Designing a minibinder against a bacterial immunity protein

The site poses a mixed chemical problem: aromatic and aliphatic side chains lie among charged and polar ones, across strands, loops and a helix. A binder has to cover the nonpolar surface while making up for the water it strips from the polar groups. The target is Immunity protein 8 of a polymorphic toxin system from Pseudomonadota, or possibly one domain of it.

Target sequence: MHLEIKSIFSIELDKEEEPESPKCCCVSIRAQIGIRGKEASEQFNFYAITPEFLLEYPEVRWGRGYLLLPEFSWNEVERMLEKLISGISASSWEDAALRLNSYLEWEFDNYQSVDR

Starting minibinder, 93 residues: MAEGLSEEELRELYRRLLRRLIRIRAESAEEYERQVREVVRELLGPEEYEIFDRLLEEFADVIREAYANGRRPDPIVIRELLRAFEEALRARQ

Co-folded model of the target and the binder:
Amino acid sequence: MHLEIKSIFSIELDKEEEPESPKCCCVSIRAQIGIRGKEASEQFNFYAITPEFLLEYPEVRWGRGYLLLPEFSWNEVERMLEKLISGISASSWEDAALRLNSYLEWEFDNYQSVDR
Amino acid sequence: MAEGLSEEELRELYRRLLRRLIRIRAESAEEYERQVREVVRELLGPEEYEIFDRLLEEFADVIREAYANGRRPDPIVIRELLRAFEEALRARQ
Repeated sequence: MHLEIKSIFSIELDKEEEPESPKCCCVSIRAQIGIRGKEASEQFNFYAITPEFLLEYPEVRWGRGYLLLPEFSWNEVERMLEKLISGISASSWEDAALRLNSYLEWEFDNYQSVDR
Repeated sequence: MAEGLSEEELRELYRRLLRRLIRIRAESAEEYERQVREVVRELLGPEEYEIFDRLLEEFADVIREAYANGRRPDPIVIRELLRAFEEALRARQ
């Protein structure tokens, strides 16, 4: 099974826009991911976040749902997400989505949540 | 037809709120929440304001905890609050 990014954007940014301070930012990313050759997709959320931003707002928290990068760029965000999905080996969509959910926030995680 | 905002209107509302709310600087949780309500009252109608205000109460403990620990609220909290608000508005449609 080959996964594909169907679309990716940030509600915070205009199309192709980057944040005002790419080295110190936190950007909400929404990606539609599905199976290559099929139209269906599901949403996975994450934050693209820089270490400088974390130092400005120090909190104790788990790191799931964060893509850490020294400086924001759409090229790096997309490259890393492509790398993640290309490394997923799964026998079903649900299995693939659960594996993605280890890194990202799957939109349907609440429907299967016995833990969170 | 269900009452509500188009996706384009919802996206624009989200962006307006975020841009204003992440710039808030306050020395206490009470003042932070007051400034949040002031911004939101300016940008929302009464029905949307009521929804937002209820959600803000759910996040109030996180805000108060940050100030109790000598920190400012993490702007990620605002993003999570706005996502919950967005979901609440969609559910109304």

Every structure and binding outcome described here comes from computational prediction rather than measurement. Each candidate is made from the best design so far, called the current lead, and compared with it.

Problem: What does P to V at position 75, in the binder's fourth helix, do?

Solution: Predicted binding is reduced. Binder P75 rests against the target's F53 and Y57, whereas the valine candidate cannot be placed reliably. Proline's compact ring may suit these aromatic faces, or its rigidity may help shape the start of the helix.

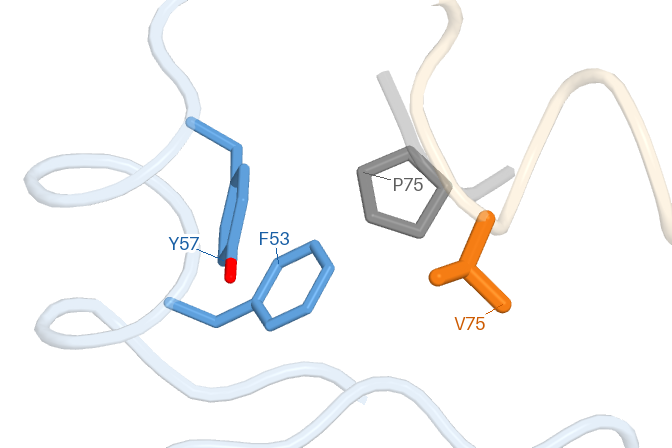
P to V at position 75, with the old side chain gray, the new one orange and target F53 and Y57 blue. Throughout, dashed lines are the polar contacts of just the one model drawn; the text follows the consensus of the predictions, so the two can differ.

Problem: How does R to K at position 79, in the same helix, fare?

Solution: Predicted binding is greatly improved, and this candidate becomes the current lead. Lysine keeps arginine's salt bridge to target E12, its packing against E12 and Y47, and its hydrogen bond to the C26 backbone, but no longer packs against C26. Binder R15 also gains a hydrogen bond to the backbone of target L13. The smaller charged group may fit this polar spot more easily.

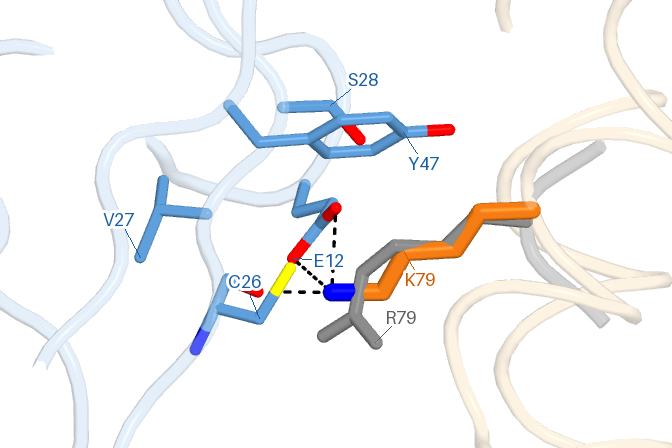
R to K at position 79, with target E12, C26 and Y47.

Problem: What follows from Y to F at position 14, in the first helix?

Solution: The calculation strongly disfavors it. Binder Y14 lies against target I11, and phenylalanine yields no dependable model of the complex. Only a hydroxyl group is removed, and the nonpolar contact does not explain why that matters so much.

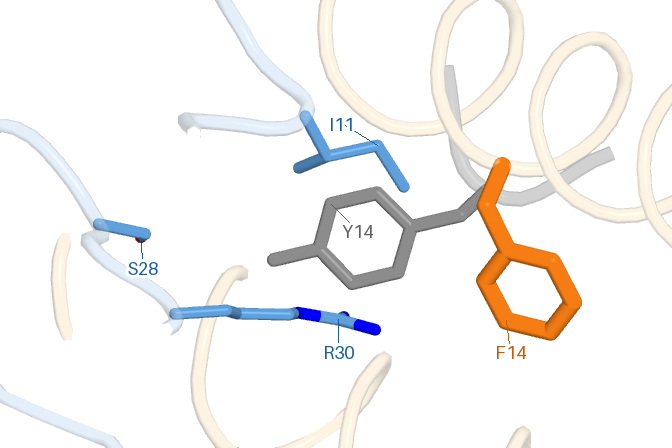
Y to F at position 14, with target I11, S28 and R30.

Problem: What if R to K at position 15, in the first helix, accompanies K to I at position 79?

Solution: The pair is predicted to be very damaging. In the current lead, binder R15 forms a salt bridge with target D14, binder K79 forms one with target E12, and both hydrogen-bond to the target backbone. The candidate has no reliable bound arrangement. Isoleucine cannot supply such polar contacts, but the substitutions' separate effects are unknown.

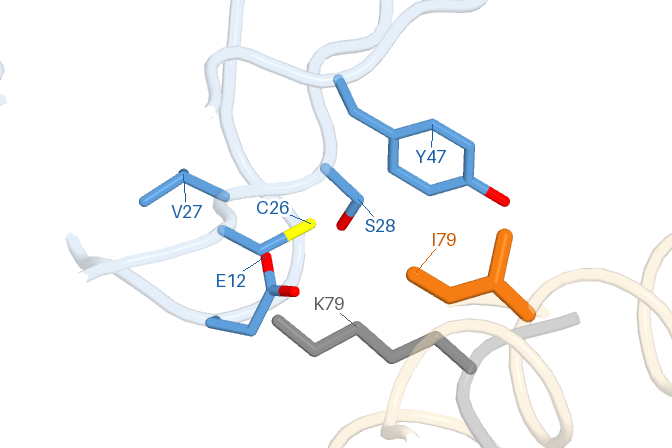
K to I at position 79, with target E12, C26 and Y47.

Problem: How does the design respond to I to E at position 76, in the fourth helix?

Solution: Predicted binding is sharply reduced. Binder I76 nestles among target C26, Y47, F53 and Y66, and with glutamate the binder's placement becomes uncertain. Burying a negative charge in this largely aromatic patch is probably costly.

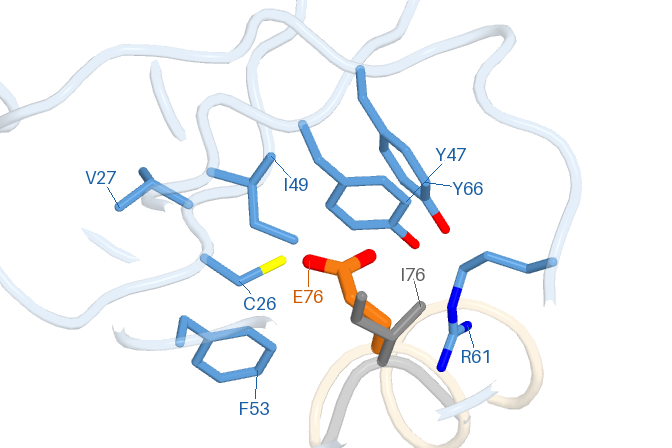
I to E at position 76, overlaid on the current lead's pose, with target C26, Y47, F53 and Y66.

Problem: What is the effect of K to H at position 79?

Solution: It is heavily disfavored by the calculation. Histidine still touches target Y47, but the E12 salt bridge and the bond to the C26 backbone vanish. Binder R15 loses target I11 and L13, and new contacts elsewhere do not appear to compensate. Histidine, shorter and mostly neutral, seems unable to take over lysine's polar role.

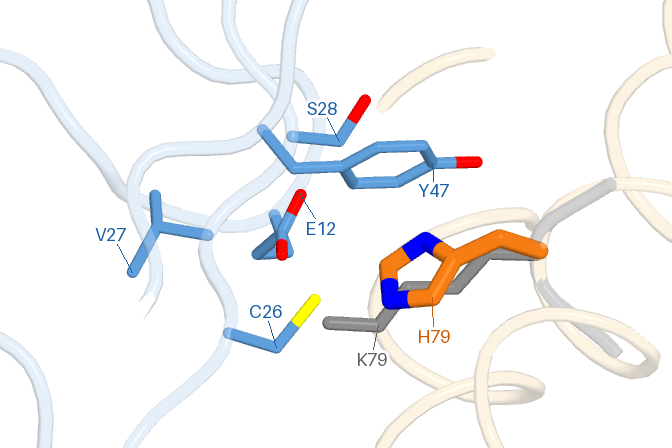
K to H at position 79, with target E12, C26 and Y47.

Problem: What comes of Y to M at position 14?

Solution: The substitution is predicted to be highly damaging. Methionine only grazes target I11, where tyrosine sits snugly, and neighboring binder R15 loses its contacts with target I11 and L13. Together with the phenylalanine result, this suggests that both tyrosine's ring and its hydroxyl may matter.

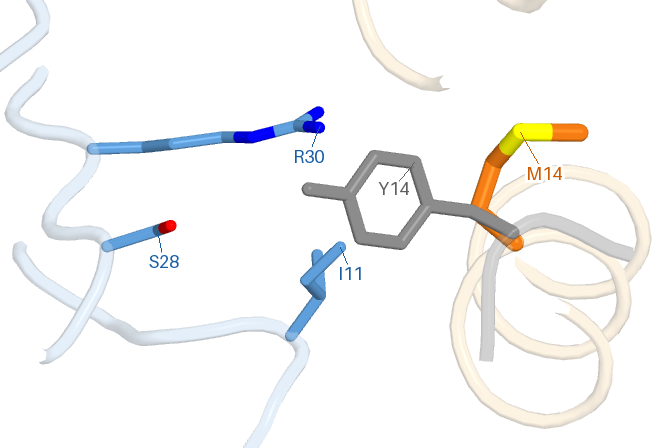
Y to M at position 14, with target I11, S28 and R30.

Problem: How does R to N at position 83, in the fourth helix, compare?

Solution: Predicted binding is essentially unchanged, so the current lead stays. A salt bridge to target E105 gives way to a hydrogen bond with target Y47, and one polar contact may roughly offset the other.

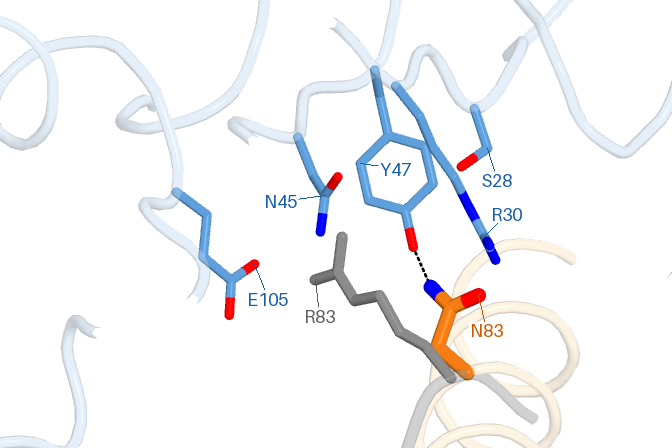
R to N at position 83, with target N45, Y47 and E105.

Problem: What does a charge reversal, E to R at position 87 in the fourth helix, bring?

Solution: It is predicted to be advantageous and is carried forward. Glutamate has no lasting contact with the target, whereas arginine forms salt bridges with target E105 and E107 and leans against E107 and Y111. A long, positive side chain plausibly complements this acidic stretch.

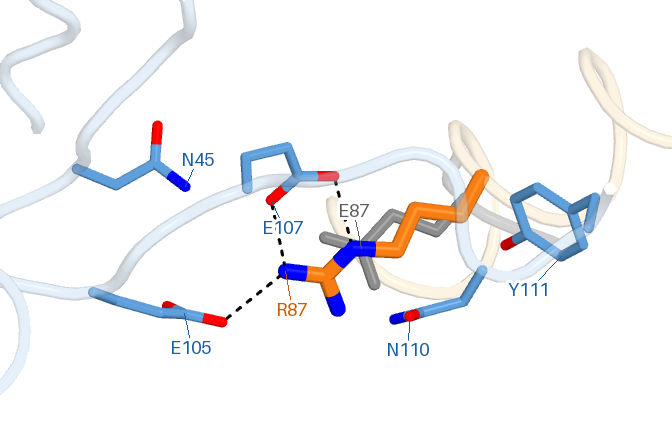
E to R at position 87, with target E105, E107 and Y111.

Problem: What happens with I to R at position 76 plus R to W at position 87?

Solution: Predicted binding is reduced. Binder R76 gains a salt bridge to target E59 and hydrogen bonds to Y66 and the Y57 backbone, but stops packing against Y47 and Y66. Binder W87 lies against target N110 and Y111 without arginine's salt bridges, and binder D74 loses its pairing with target R61. The new contacts seem not to repay these losses, and either substitution could be responsible.

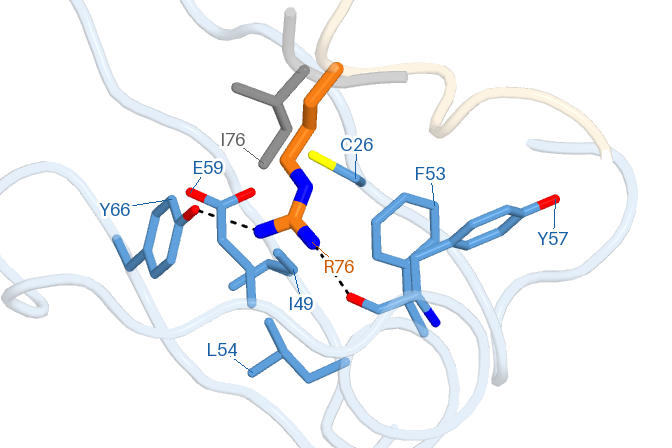
I to R at position 76, with target C26, F53, Y57, E59 and Y66.

Problem: What about A to P at position 2, in the binder's opening loop, with R to Y at position 83?

Solution: The calculation favors this candidate, and both substitutions enter the current lead. Binder R83 touches target N45 and pairs with E105, while tyrosine lies against target R30 and hydrogen-bonds to N45. Binder R87 trades its salt bridges for a hydrogen bond to the backbone of target E107. Position 2 makes no persistent contact either way, so tyrosine is the likelier contributor, though its effect is not isolated.

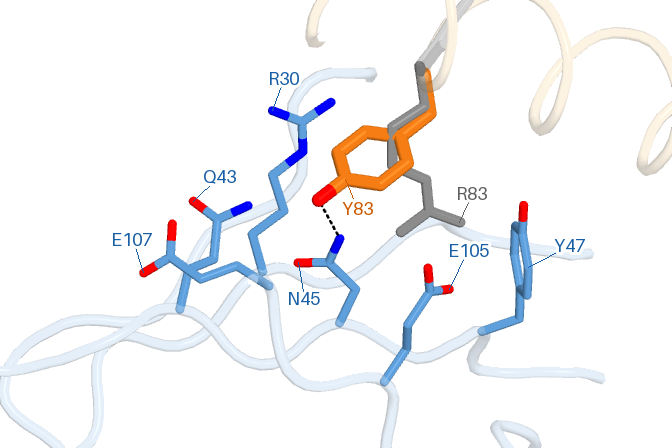
R to Y at position 83, with target R30, N45, E105 and E107.

Problem: Where does Y to M at position 83 leave the design?

Solution: Predicted binding is reduced. Methionine merely brushes target S28, N45 and Y47, giving up tyrosine's contact with R30 and hydrogen bond to N45. Binder R87 also loses its bond to target E107. A flat ring with a polar tip appears to suit this surface better than a flexible nonpolar chain.

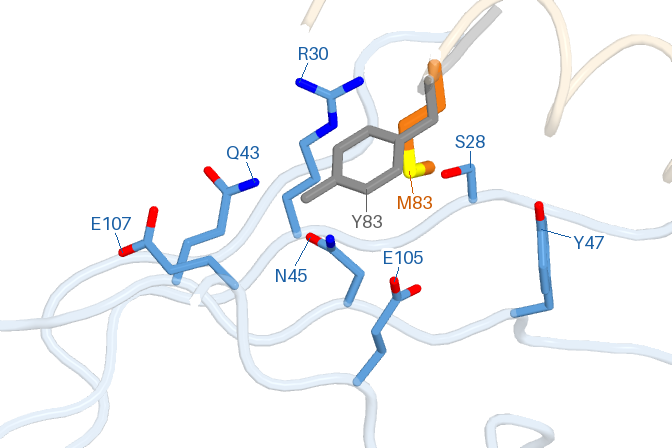
Y to M at position 83, with target S28, R30, N45 and Y47.

Problem: What results from D to H at position 74, in the loop before the fourth helix?

Solution: It is predicted to be tolerated, with no clear gain, and is not kept. Histidine removes aspartate's like-charge encounter with target E59, touches F53 and hydrogen-bonds to the Y57 backbone. However, the salt bridge to target R61 disappears, and binder I76 and E80 lose their packing against target F53 and Y47, respectively. Gains and losses may cancel.

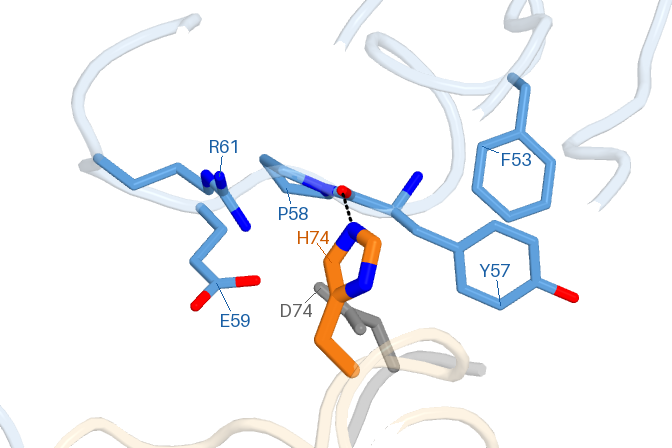
D to H at position 74, with target F53, Y57, E59 and R61.

Problem: How does R to Y at position 15 turn out?

Solution: Predicted binding is greatly reduced. Arginine covers target I11 and forms a salt bridge with D14, while tyrosine only rests against target E12. This acidic loop probably prefers a long, positively charged partner.

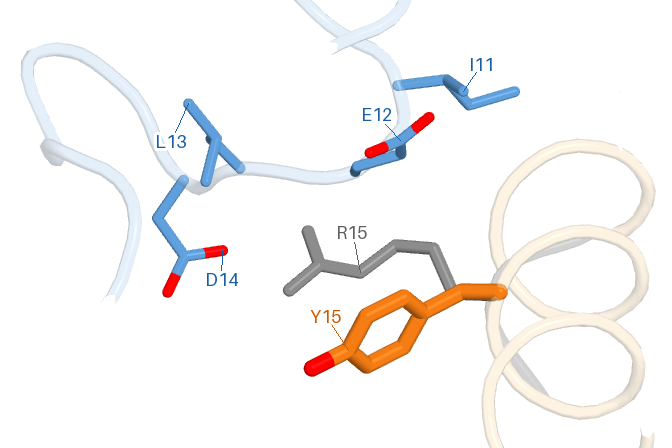
R to Y at position 15, with target I11, E12 and D14.

Problem: What if D to H at position 74 is combined with Y to H at position 83?

Solution: The combination is strongly disfavored by the calculation. Binder H74 makes the same contacts as it does alone. Binder H83 hydrogen-bonds to target S28 and R30 in place of tyrosine's contacts, while binder I76 and R87 lose target F53 and E107, respectively. Since H74 alone is tolerated, the loss points to H83, by itself or in combination.

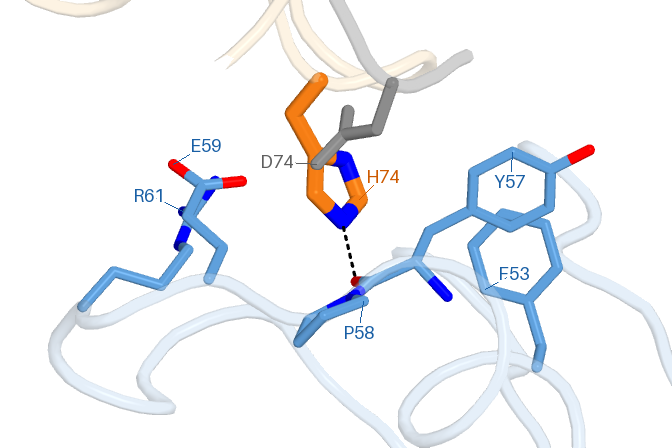
D to H at position 74, with target F53, Y57, P58, E59 and R61.

Problem: How does Y to H at position 83 fare alongside A to G at position 88, also in the fourth helix?

Solution: The pair is predicted to be damaging. Histidine hardly reaches tyrosine's partners, target R30 and N45, and binder D74 stops packing against target E59. Position 88 has no regular target contact before or after. Histidine may be too short and glycine may loosen the helix, but this candidate cannot separate those effects.

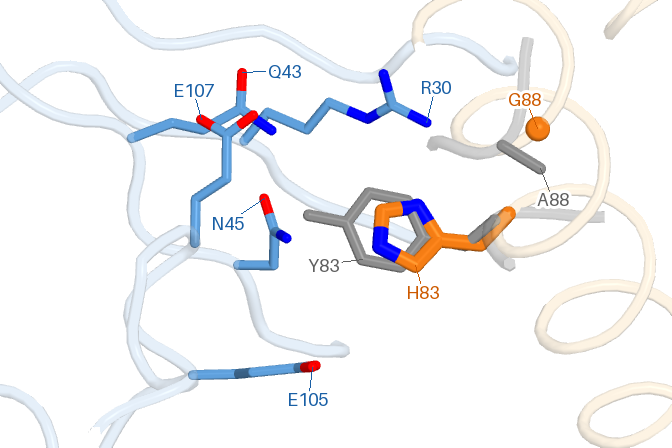
Y to H at position 83 and A to G at position 88, with target R30, Q43 and N45.

The best design overall carries A to P at position 2, R to K at position 79, R to Y at position 83 and E to R at position 87. Its predicted binding is greatly improved over the start, and its interface is modelled with confidence.

Final sequence: MPEGLSEEELRELYRRLLRRLIRIRAESAEEYERQVREVVRELLGPEEYEIFDRLLEEFADVIREAYANGRRPDPIVIKELLYAFERALRARQ

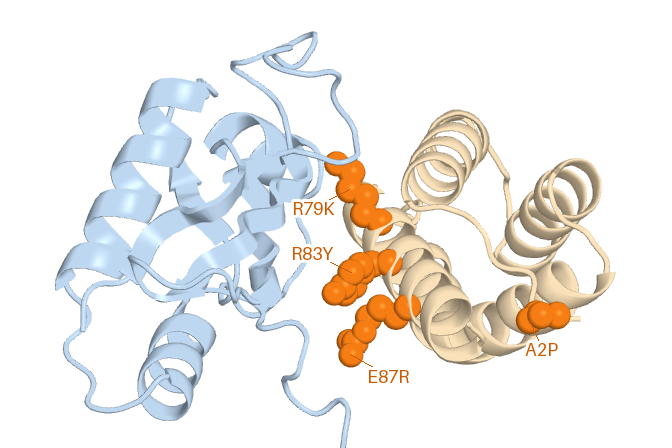
The final complex, with the target pale blue, the binder pale orange and side chains that differ from the start as orange spheres.

The predictions favor a binder that engages the target's I11 to D14 loop from its first helix, with tyrosine at position 14 and arginine at position 15. On the fourth helix, they favor proline at 75 and nonpolar isoleucine at 76 against the target's aromatic patch, and lysine at 79 to reach target E12 and the C26 backbone. Farther along, they prefer tyrosine at 83, beside target R30 and N45, and arginine over glutamate at 87, near target E107. Binder position 74 accepts either aspartate or histidine when Y83 is present.

The calculations argue against a negative charge at binder position 76, neutral replacements at 15 or 79, and methionine or histidine in place of Y83. They also caution against assuming that similar side chains are interchangeable: this target is predicted to distinguish sharply between tyrosine and phenylalanine at 14, and between lysine and arginine at 79.